A nanobody against a Suillus Crinkler effector domain

The nanobody covered a patch of strands and loops on the Crinkler effector protein N-terminal domain-containing protein from Suillus, where exposed isoleucines lay among arginines and lysines. All structures and binding effects here were computed rather than measured, and may be mistaken.

Target sequence: MSGPLRLKLNCIVLGDNPRRIFPVDIEQTEIVGDLKEVIKDKKRPEFDHVATDRLELWKVDLPIDEMIEHNLNNLTLDPTKSLSPVDEIVEIFPNAPPRKYLHIIVQCPPAVSSGPLHLKLNCIVFGDDPRHIFPVDVERTKTVGDLKNVIKVAKKPEFDHVAADRLDLWKVSDLMPTVEC

Starting nanobody: EVQLQASGGGLVQAGGSLRLSCAASGRSISTYAMAWFRQAPGKEREFVTAINGDGSSTSYTDSVKGRFTISRDNAKNTVYLEMNSLKPEDTAVYYCATDEYGYYDRLEDEEDYDYWGQGTQVTVSS

Modelled complex:
Amino acid sequence: MSGPLRLKLNCIVLGDNPRRIFPVDIEQTEIVGDLKEVIKDKKRPEFDHVATDRLELWKVDLPIDEMIEHNLNNLTLDPTKSLSPVDEIVEIFPNAPPRKYLHIIVQCPPAVSSGPLHLKLNCIVFGDDPRHIFPVDVERTKTVGDLKNVIKVAKKPEFDHVAADRLDLWKVSDLMPTVEC
Amino acid sequence: EVQLQASGGGLVQAGGSLRLSCAASGRSISTYAMAWFRQAPGKEREFVTAINGDGSSTSYTDSVKGRFTISRDNAKNTVYLEMNSLKPEDTAVYYCATDEYGYYDRLEDEEDYDYWGQGTQVTVSS
Repeated sequence: MSGPLRLKLNCIVLGDNPRRIFPVDIEQTEIVGDLKEVIKDKKRPEFDHVATDRLELWKVDLPIDEMIEHNLNNLTLDPTKSLSPVDEIVEIFPNAPPRKYLHIIVQCPPAVSSGPLHLKLNCIVFGDDPRHIFPVDVERTKTVGDLKNVIKVAKKPEFDHVAADRLDLWKVSDLMPTVEC
Repeated sequence: EVQLQASGGGLVQAGGSLRLSCAASGRSISTYAMAWFRQAPGKEREFVTAINGDGSSTSYTDSVKGRFTISRDNAKNTVYLEMNSLKPEDTAVYYCATDEYGYYDRLEDEEDYDYWGQGTQVTVSS
């Protein structure tokens, strides 16, 4: 019989190994914000110091089989398609998803800089290894052009032959699994 | 193919202790989730406890917390269930189980386990 009120969703924290896939239970009538709370509770104490709304979730559809590690390593997450906290679970999973699939990727952004006038942004060069994320500290009042200059300095000498105004910046979800989340 | 052999069951008085063993053959258990389930007469099989592949995480059903302890000895390729303060409601056939690929943490649903032992009977008299 299709259409159960309660779903089992298999989740993993971004960049974790496959032995860390964990199931959570959620009702279809709940919202993504509720799912974030359930995930946080399931992973206690890992996220105890992180506000629930800082967790970012993505829907995925990956079989949990001998290829899972390969498929996770080749996974590309679209930062514009993270789940909205107000979406109902039934809109995302109208039917019970297949068992033995990974359904949700969880990401917790890193802590911002401690100064209220400063931001610590985690940056990556497009296409680079995720382990090469580098932090950039910038005042909140600075322009995008100022940020480009700070990035160029932070990555010296990689961009020494490129004028700062020729750098293209994209806002990306910037949390890595090893961050204090 | 992995084969699981559960042993250590028997008759024990309420308040007593037993240690169950689940010996595995055909593969190393060192990276796989291992679990114990039990089935009392006339009831559905229920989750008791699980330990993840690296041994860093365990879970227990509420009725056994503080009384039962799961552990693993990878050198002997064996998982144990230490049962203390046993109650008549713990009377059941106890089954050990493991999954095909070793990818789960805190796996409590029996449908996600692929390989099962034949079970060992535990009877707790009052």

Numbering runs sequentially along each chain, not by an antibody scheme. Each variant was made from, and compared with, the best design so far, called the reference.

Variant 1. Tyr104→Asp, in CDR3, was predicted to worsen binding. The tyrosine had packed against target Ile21 and Ile64, and without it the nanobody found no reliable placement. A short, charged carboxylate was probably poor cover for two hydrophobic side chains.

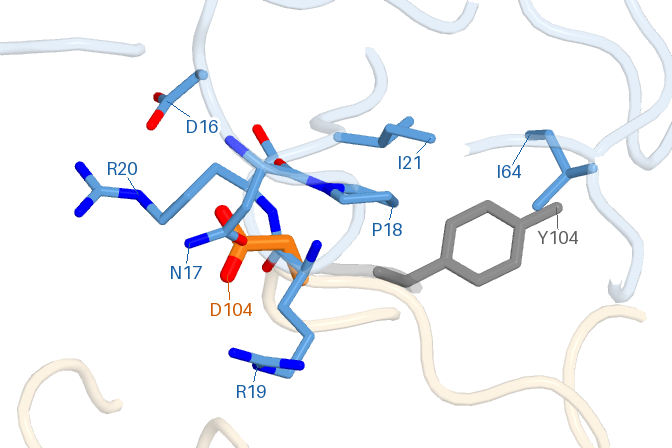
Tyr104→Asp overlaid on the reference pose near target Ile21 and Ile64, with the old side chain gray, the new one orange and target residues blue. Dashes in these pictures mark polar contacts in a single prediction; the text follows the consensus of the predictions, so the two can differ.

Variant 2. Per the model, Tyr103→Asn probably lowered affinity. This CDR3 tyrosine had rested on target Pro18, Ile64 and Ile68, while its backbone hydrogen-bonded to that of target Ile21. Asparagine gave no dependable pose, plausibly because a small amide could not replace the ring's broad nonpolar face.

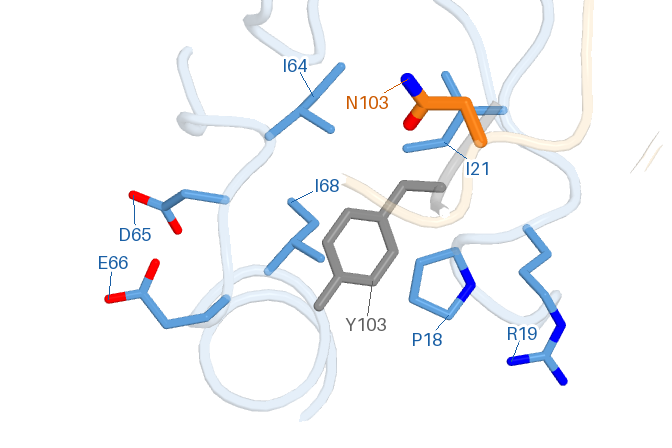
Tyr103→Asn overlaid on the reference pose beside target Pro18, Ile64 and Ile68.

Variant 3. Tyr103→Ser, compared with the reference, was predicted to reduce affinity. Again the complex was poorly defined. Serine kept a hydroxyl but lacked the ring, suggesting that packing against the target's proline and isoleucines was what mattered.

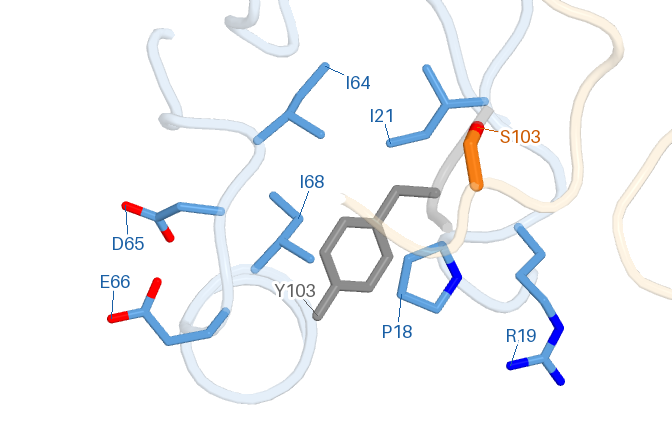
Tyr103→Ser overlaid on the reference pose near target Pro18, Ile21, Ile64 and Ile68.

Variant 4. With Gly53→Asp, in CDR2, modelled binding came out weaker, and no pose was convincing. The glycine had made no consistent target contact, so lost contacts could not explain this. The loop may have needed glycine's small size or backbone freedom.

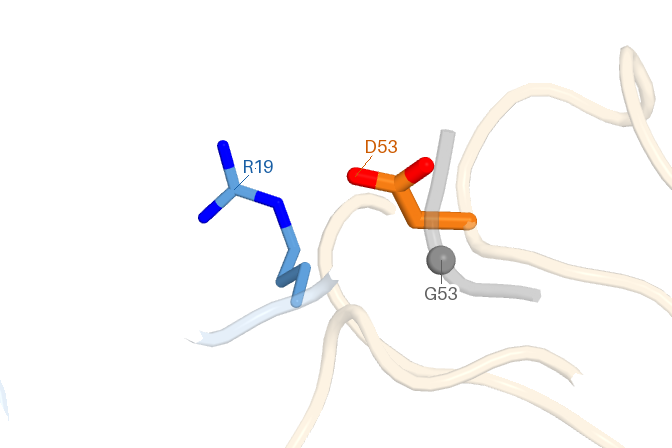
Gly53→Asp overlaid on the reference pose near target Arg19.

Variant 5. For Tyr104→Arg, the prediction was improved binding. Arginine kept the packing on target Ile21, gave up target Ile64 and hydrogen-bonded to target Asn10, despite lying near the like-charged target Arg99. Its long stem and polar tip seemed to suit this mixed surface.

The pose also shifted: binder Tyr101 left target Asp65 and Glu66, losing a hydrogen bond to the latter, for target Arg99 and Lys100, and binder Asp54 settled against target Arg19. These changes may have shared in the gain. The variant became the reference.

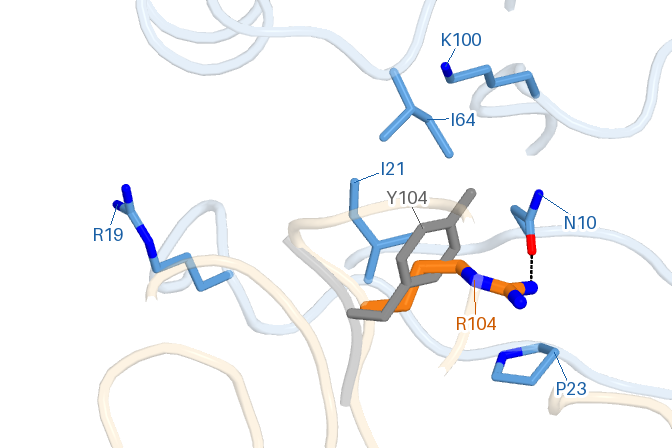
Tyr104→Arg among target Asn10, Ile21, Pro23 and Ile64.

Variant 6. The model indicated that Asn52→Asp, in CDR2, probably cut affinity sharply. The asparagine had hydrogen-bonded to the backbone of target Arg19, and aspartate left the placement uncertain. An amide can donate a hydrogen bond whereas a carboxylate cannot, which may have outweighed any attraction to the target's arginines.

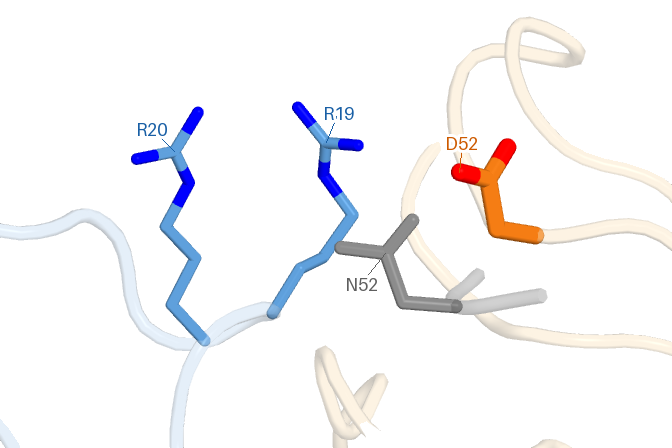
Asn52→Asp beside target Arg19 and Arg20.

Variant 7. Tyr101→Phe, in CDR3, was predicted to enhance affinity. The ring still packed on target Arg99 and Lys100 and now also touched target Ile64. With the earlier bond to target Glu66 gone, the hydroxyl was apparently dispensable, and a nonpolar side chain may have fitted better. The new reference carried Tyr101→Phe/Tyr104→Arg.

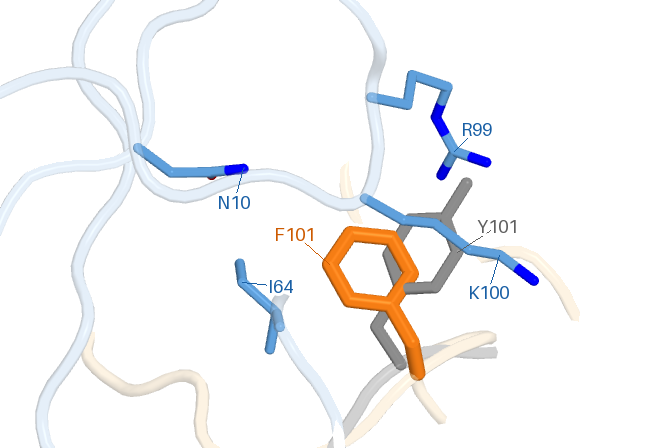
Tyr101→Phe among target Ile64, Arg99 and Lys100.

Variant 8. With Asp105→Tyr, in CDR3, computed binding came out much weaker. The aspartate had lain against target Arg20 and paired its backbone with that of target Ile21. Tyrosine yielded no credible pose, perhaps because it added bulk beside that pairing and removed a charge complementary to the arginine.

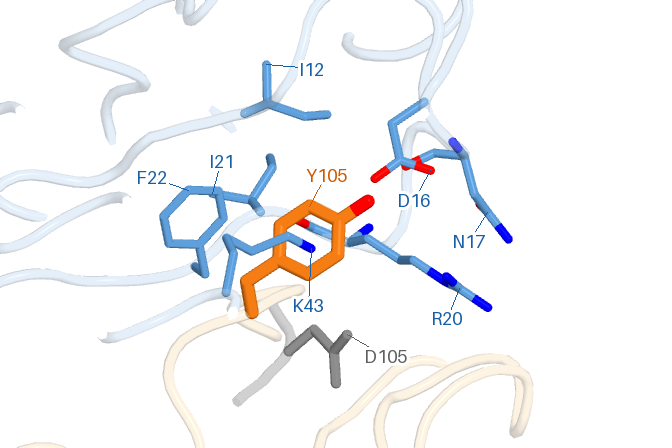
Asp105→Tyr overlaid on the reference pose near target Arg20, Ile21 and Phe22.

Variant 9. For Arg104→Tyr, predicted binding worsened greatly. The arginine's contacts with target Asn10 and Ile21 gave way to an unresolved pose. Tyrosine had been workable here in the starting design, from which this variant differed only by Phe101. The original arrangement may therefore have relied on the hydrogen bond from binder Tyr101 to target Glu66.

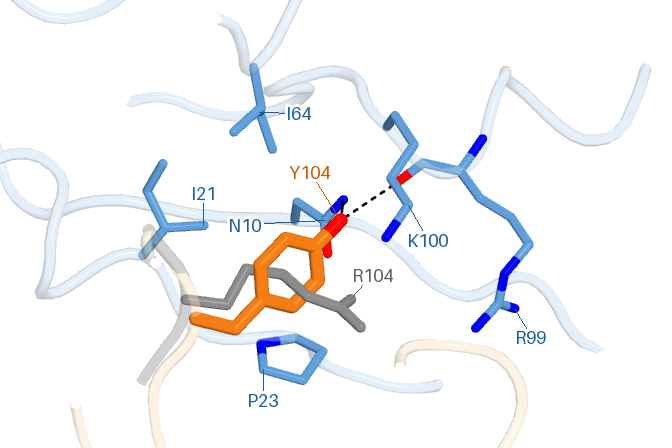
Arg104→Tyr near target Asn10, Ile21, Pro23 and Ile64.

Variant 10. According to the model, Arg104→Gln probably lowered affinity a great deal. Glutamine only grazed target Arg19 and Ile21 and made no bond to target Asn10, suggesting too short a reach. Binder Ser56 also lost its hydrogen bond to target Asn17, and binder Tyr103 lost both its packing on target Arg19 and its backbone pairing with target Ile21.

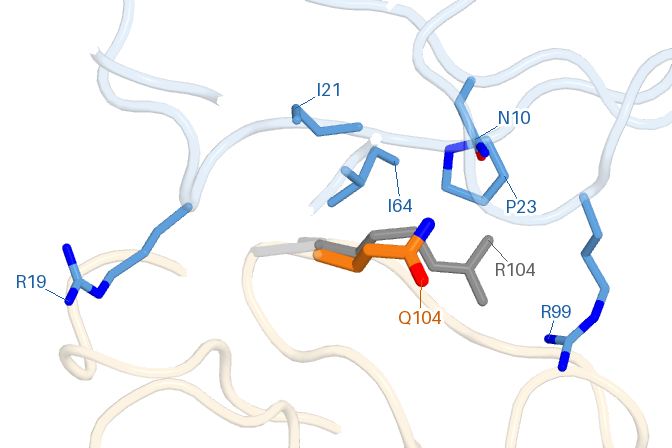
Arg104→Gln near target Asn10, Arg19 and Ile21.

Variant 11. Arg104→Trp, relative to the reference, was predicted to reduce affinity. The indole packed broadly on target Asn10, Ile21, Pro23 and Ile64, without arginine's hydrogen bond. Binder Phe101 gained contact with target Asp65 and Glu66, and binder Asp105 formed a salt bridge with target Lys43. However, binder Asn52, Asp54 and Ser56 lost their holds on target Arg19 and Asn17, so the extra packing seemed to come at CDR2's expense.

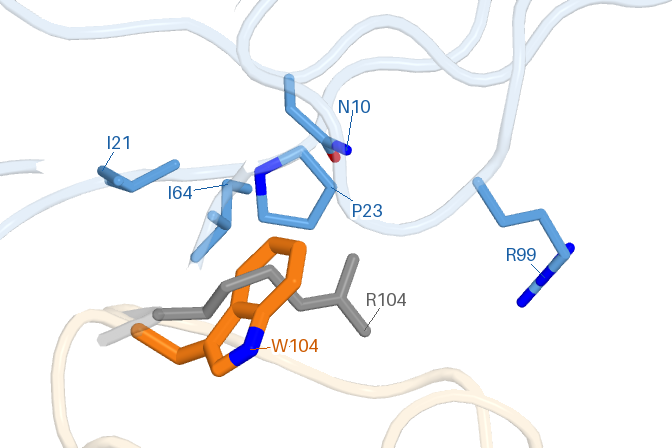
Arg104→Trp against target Asn10, Ile21, Pro23 and Ile64.

Variant 12. With Tyr103→Glu, modelled binding came out far weaker, with no trustworthy placement. In the reference, the ring lay against target Arg19, Ile64, Asp65, Glu66 and Ile68. Like asparagine and serine, glutamate presumably could not replace that packing, and its charge may also have been repelled by the two acidic residues.

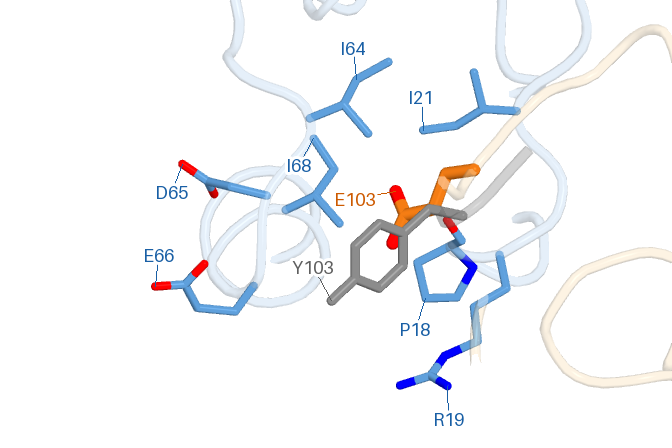
Tyr103→Glu overlaid on the reference pose near target Arg19, Ile64, Asp65, Glu66 and Ile68.

Variant 13. For Asp105→Glu, the prediction was much worse binding. Where aspartate had packed on target Arg20 and paired with the backbone of target Ile21, glutamate formed salt bridges with target Arg20 and Lys43. The backbone pairing disappeared, as did the CDR2 contacts with target Asn17 and Arg19. One extra methylene apparently displaced more than the salt bridges could repay.

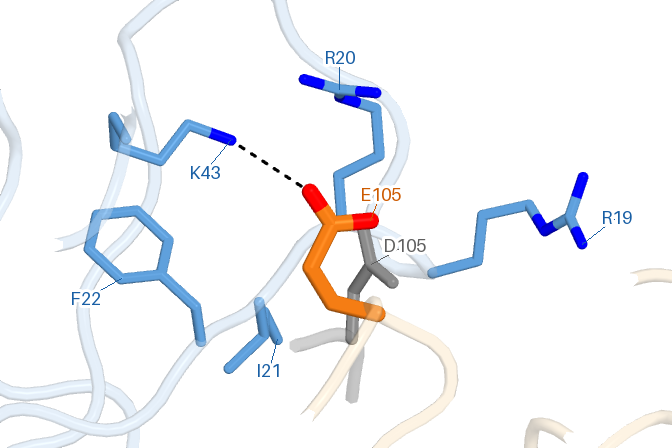
Asp105→Glu near target Arg20, Ile21 and Lys43.

Variant 14. Per the model, Asp105→Met probably weakened affinity severely. No well-defined complex emerged to preserve the contacts with target Arg20 and Ile21. Tyrosine, glutamate and methionine are all larger than aspartate, so size was a likelier common problem than charge alone.

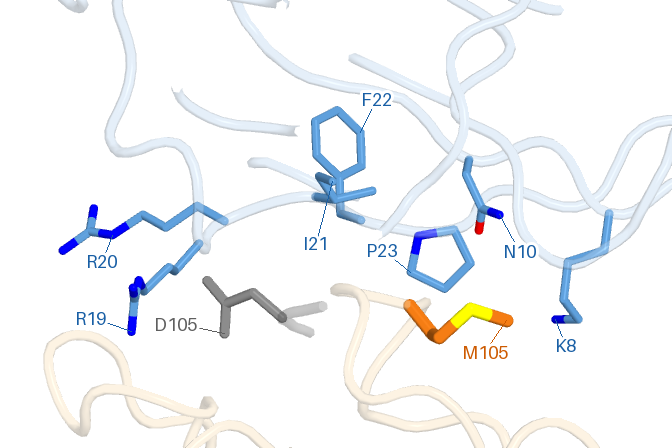
Asp105→Met overlaid on the reference pose near target Arg20, Ile21 and Phe22.

Variant 15. Asp109→Ala, in CDR3, was predicted to reduce affinity substantially. The aspartate had formed a salt bridge with target Lys8 while sitting near the like-charged target Asp25. Alanine removed both interactions and left the pose in doubt, suggesting that the attraction had outweighed the repulsion.

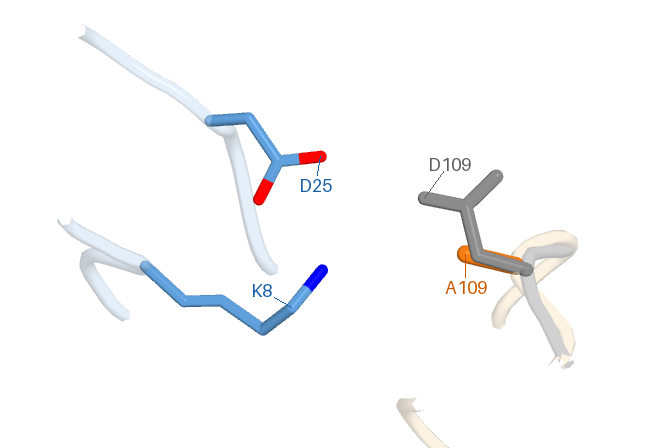
Asp109→Ala overlaid on the reference pose beside target Lys8 and Asp25.

Variant 16. With Phe101→Val, computed binding came out much stronger, and the mutation was kept. Valine packed on the same target residues as phenylalanine, Ile64, Arg99 and Lys100, so the contacts alone did not explain the gain. A compact, branched side chain may have fitted more snugly or steadied the loop.

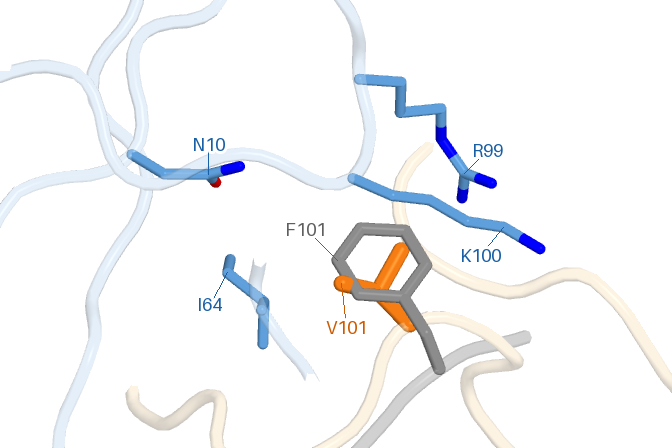
Phe101→Val among target Ile64, Arg99 and Lys100.

The best design overall was variant 16, carrying Tyr101→Val/Tyr104→Arg. It had a confidently modelled interface and was predicted to bind far better than the starting nanobody.

Final nanobody: EVQLQASGGGLVQAGGSLRLSCAASGRSISTYAMAWFRQAPGKEREFVTAINGDGSSTSYTDSVKGRFTISRDNAKNTVYLEMNSLKPEDTAVYYCATDEVGYRDRLEDEEDYDYWGQGTQVTVSS

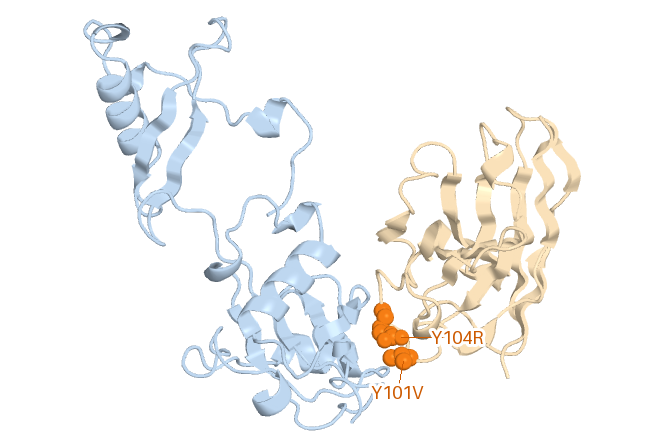
The whole final complex, with the target pale blue, the binder pale orange and the side chains that differ from the start as orange spheres.

For this target, the predictions favored a CDR3 whose backbone paired with target Ile21 through binder positions 103 and 105. They preferred a small nonpolar residue at binder 101 against target Ile64, Arg99 and Lys100, and tyrosine at binder 103 over target Ile64 and Ile68. Binder 104 did best as arginine, reaching target Asn10, and binder 105 as a short aspartate beside target Arg20.

Around this core, the predictions favored Asp109 on the binder opposite target Lys8, and Asn52 and Gly53 in CDR2 beside the target's Arg19 loop. Binder Glu100, Asp112 and Asp114 also formed salt bridges with the target's basic residues, but were never varied.

The changes to avoid were ringless polar residues at binder 103, larger residues at 105, removal of the charge at 109, and aspartate at 52, 53 or 104, however basic the target surface looked. Extra packing or salt bridges brought no predicted benefit when CDR2 lost its hold on target Asn17 and Arg19.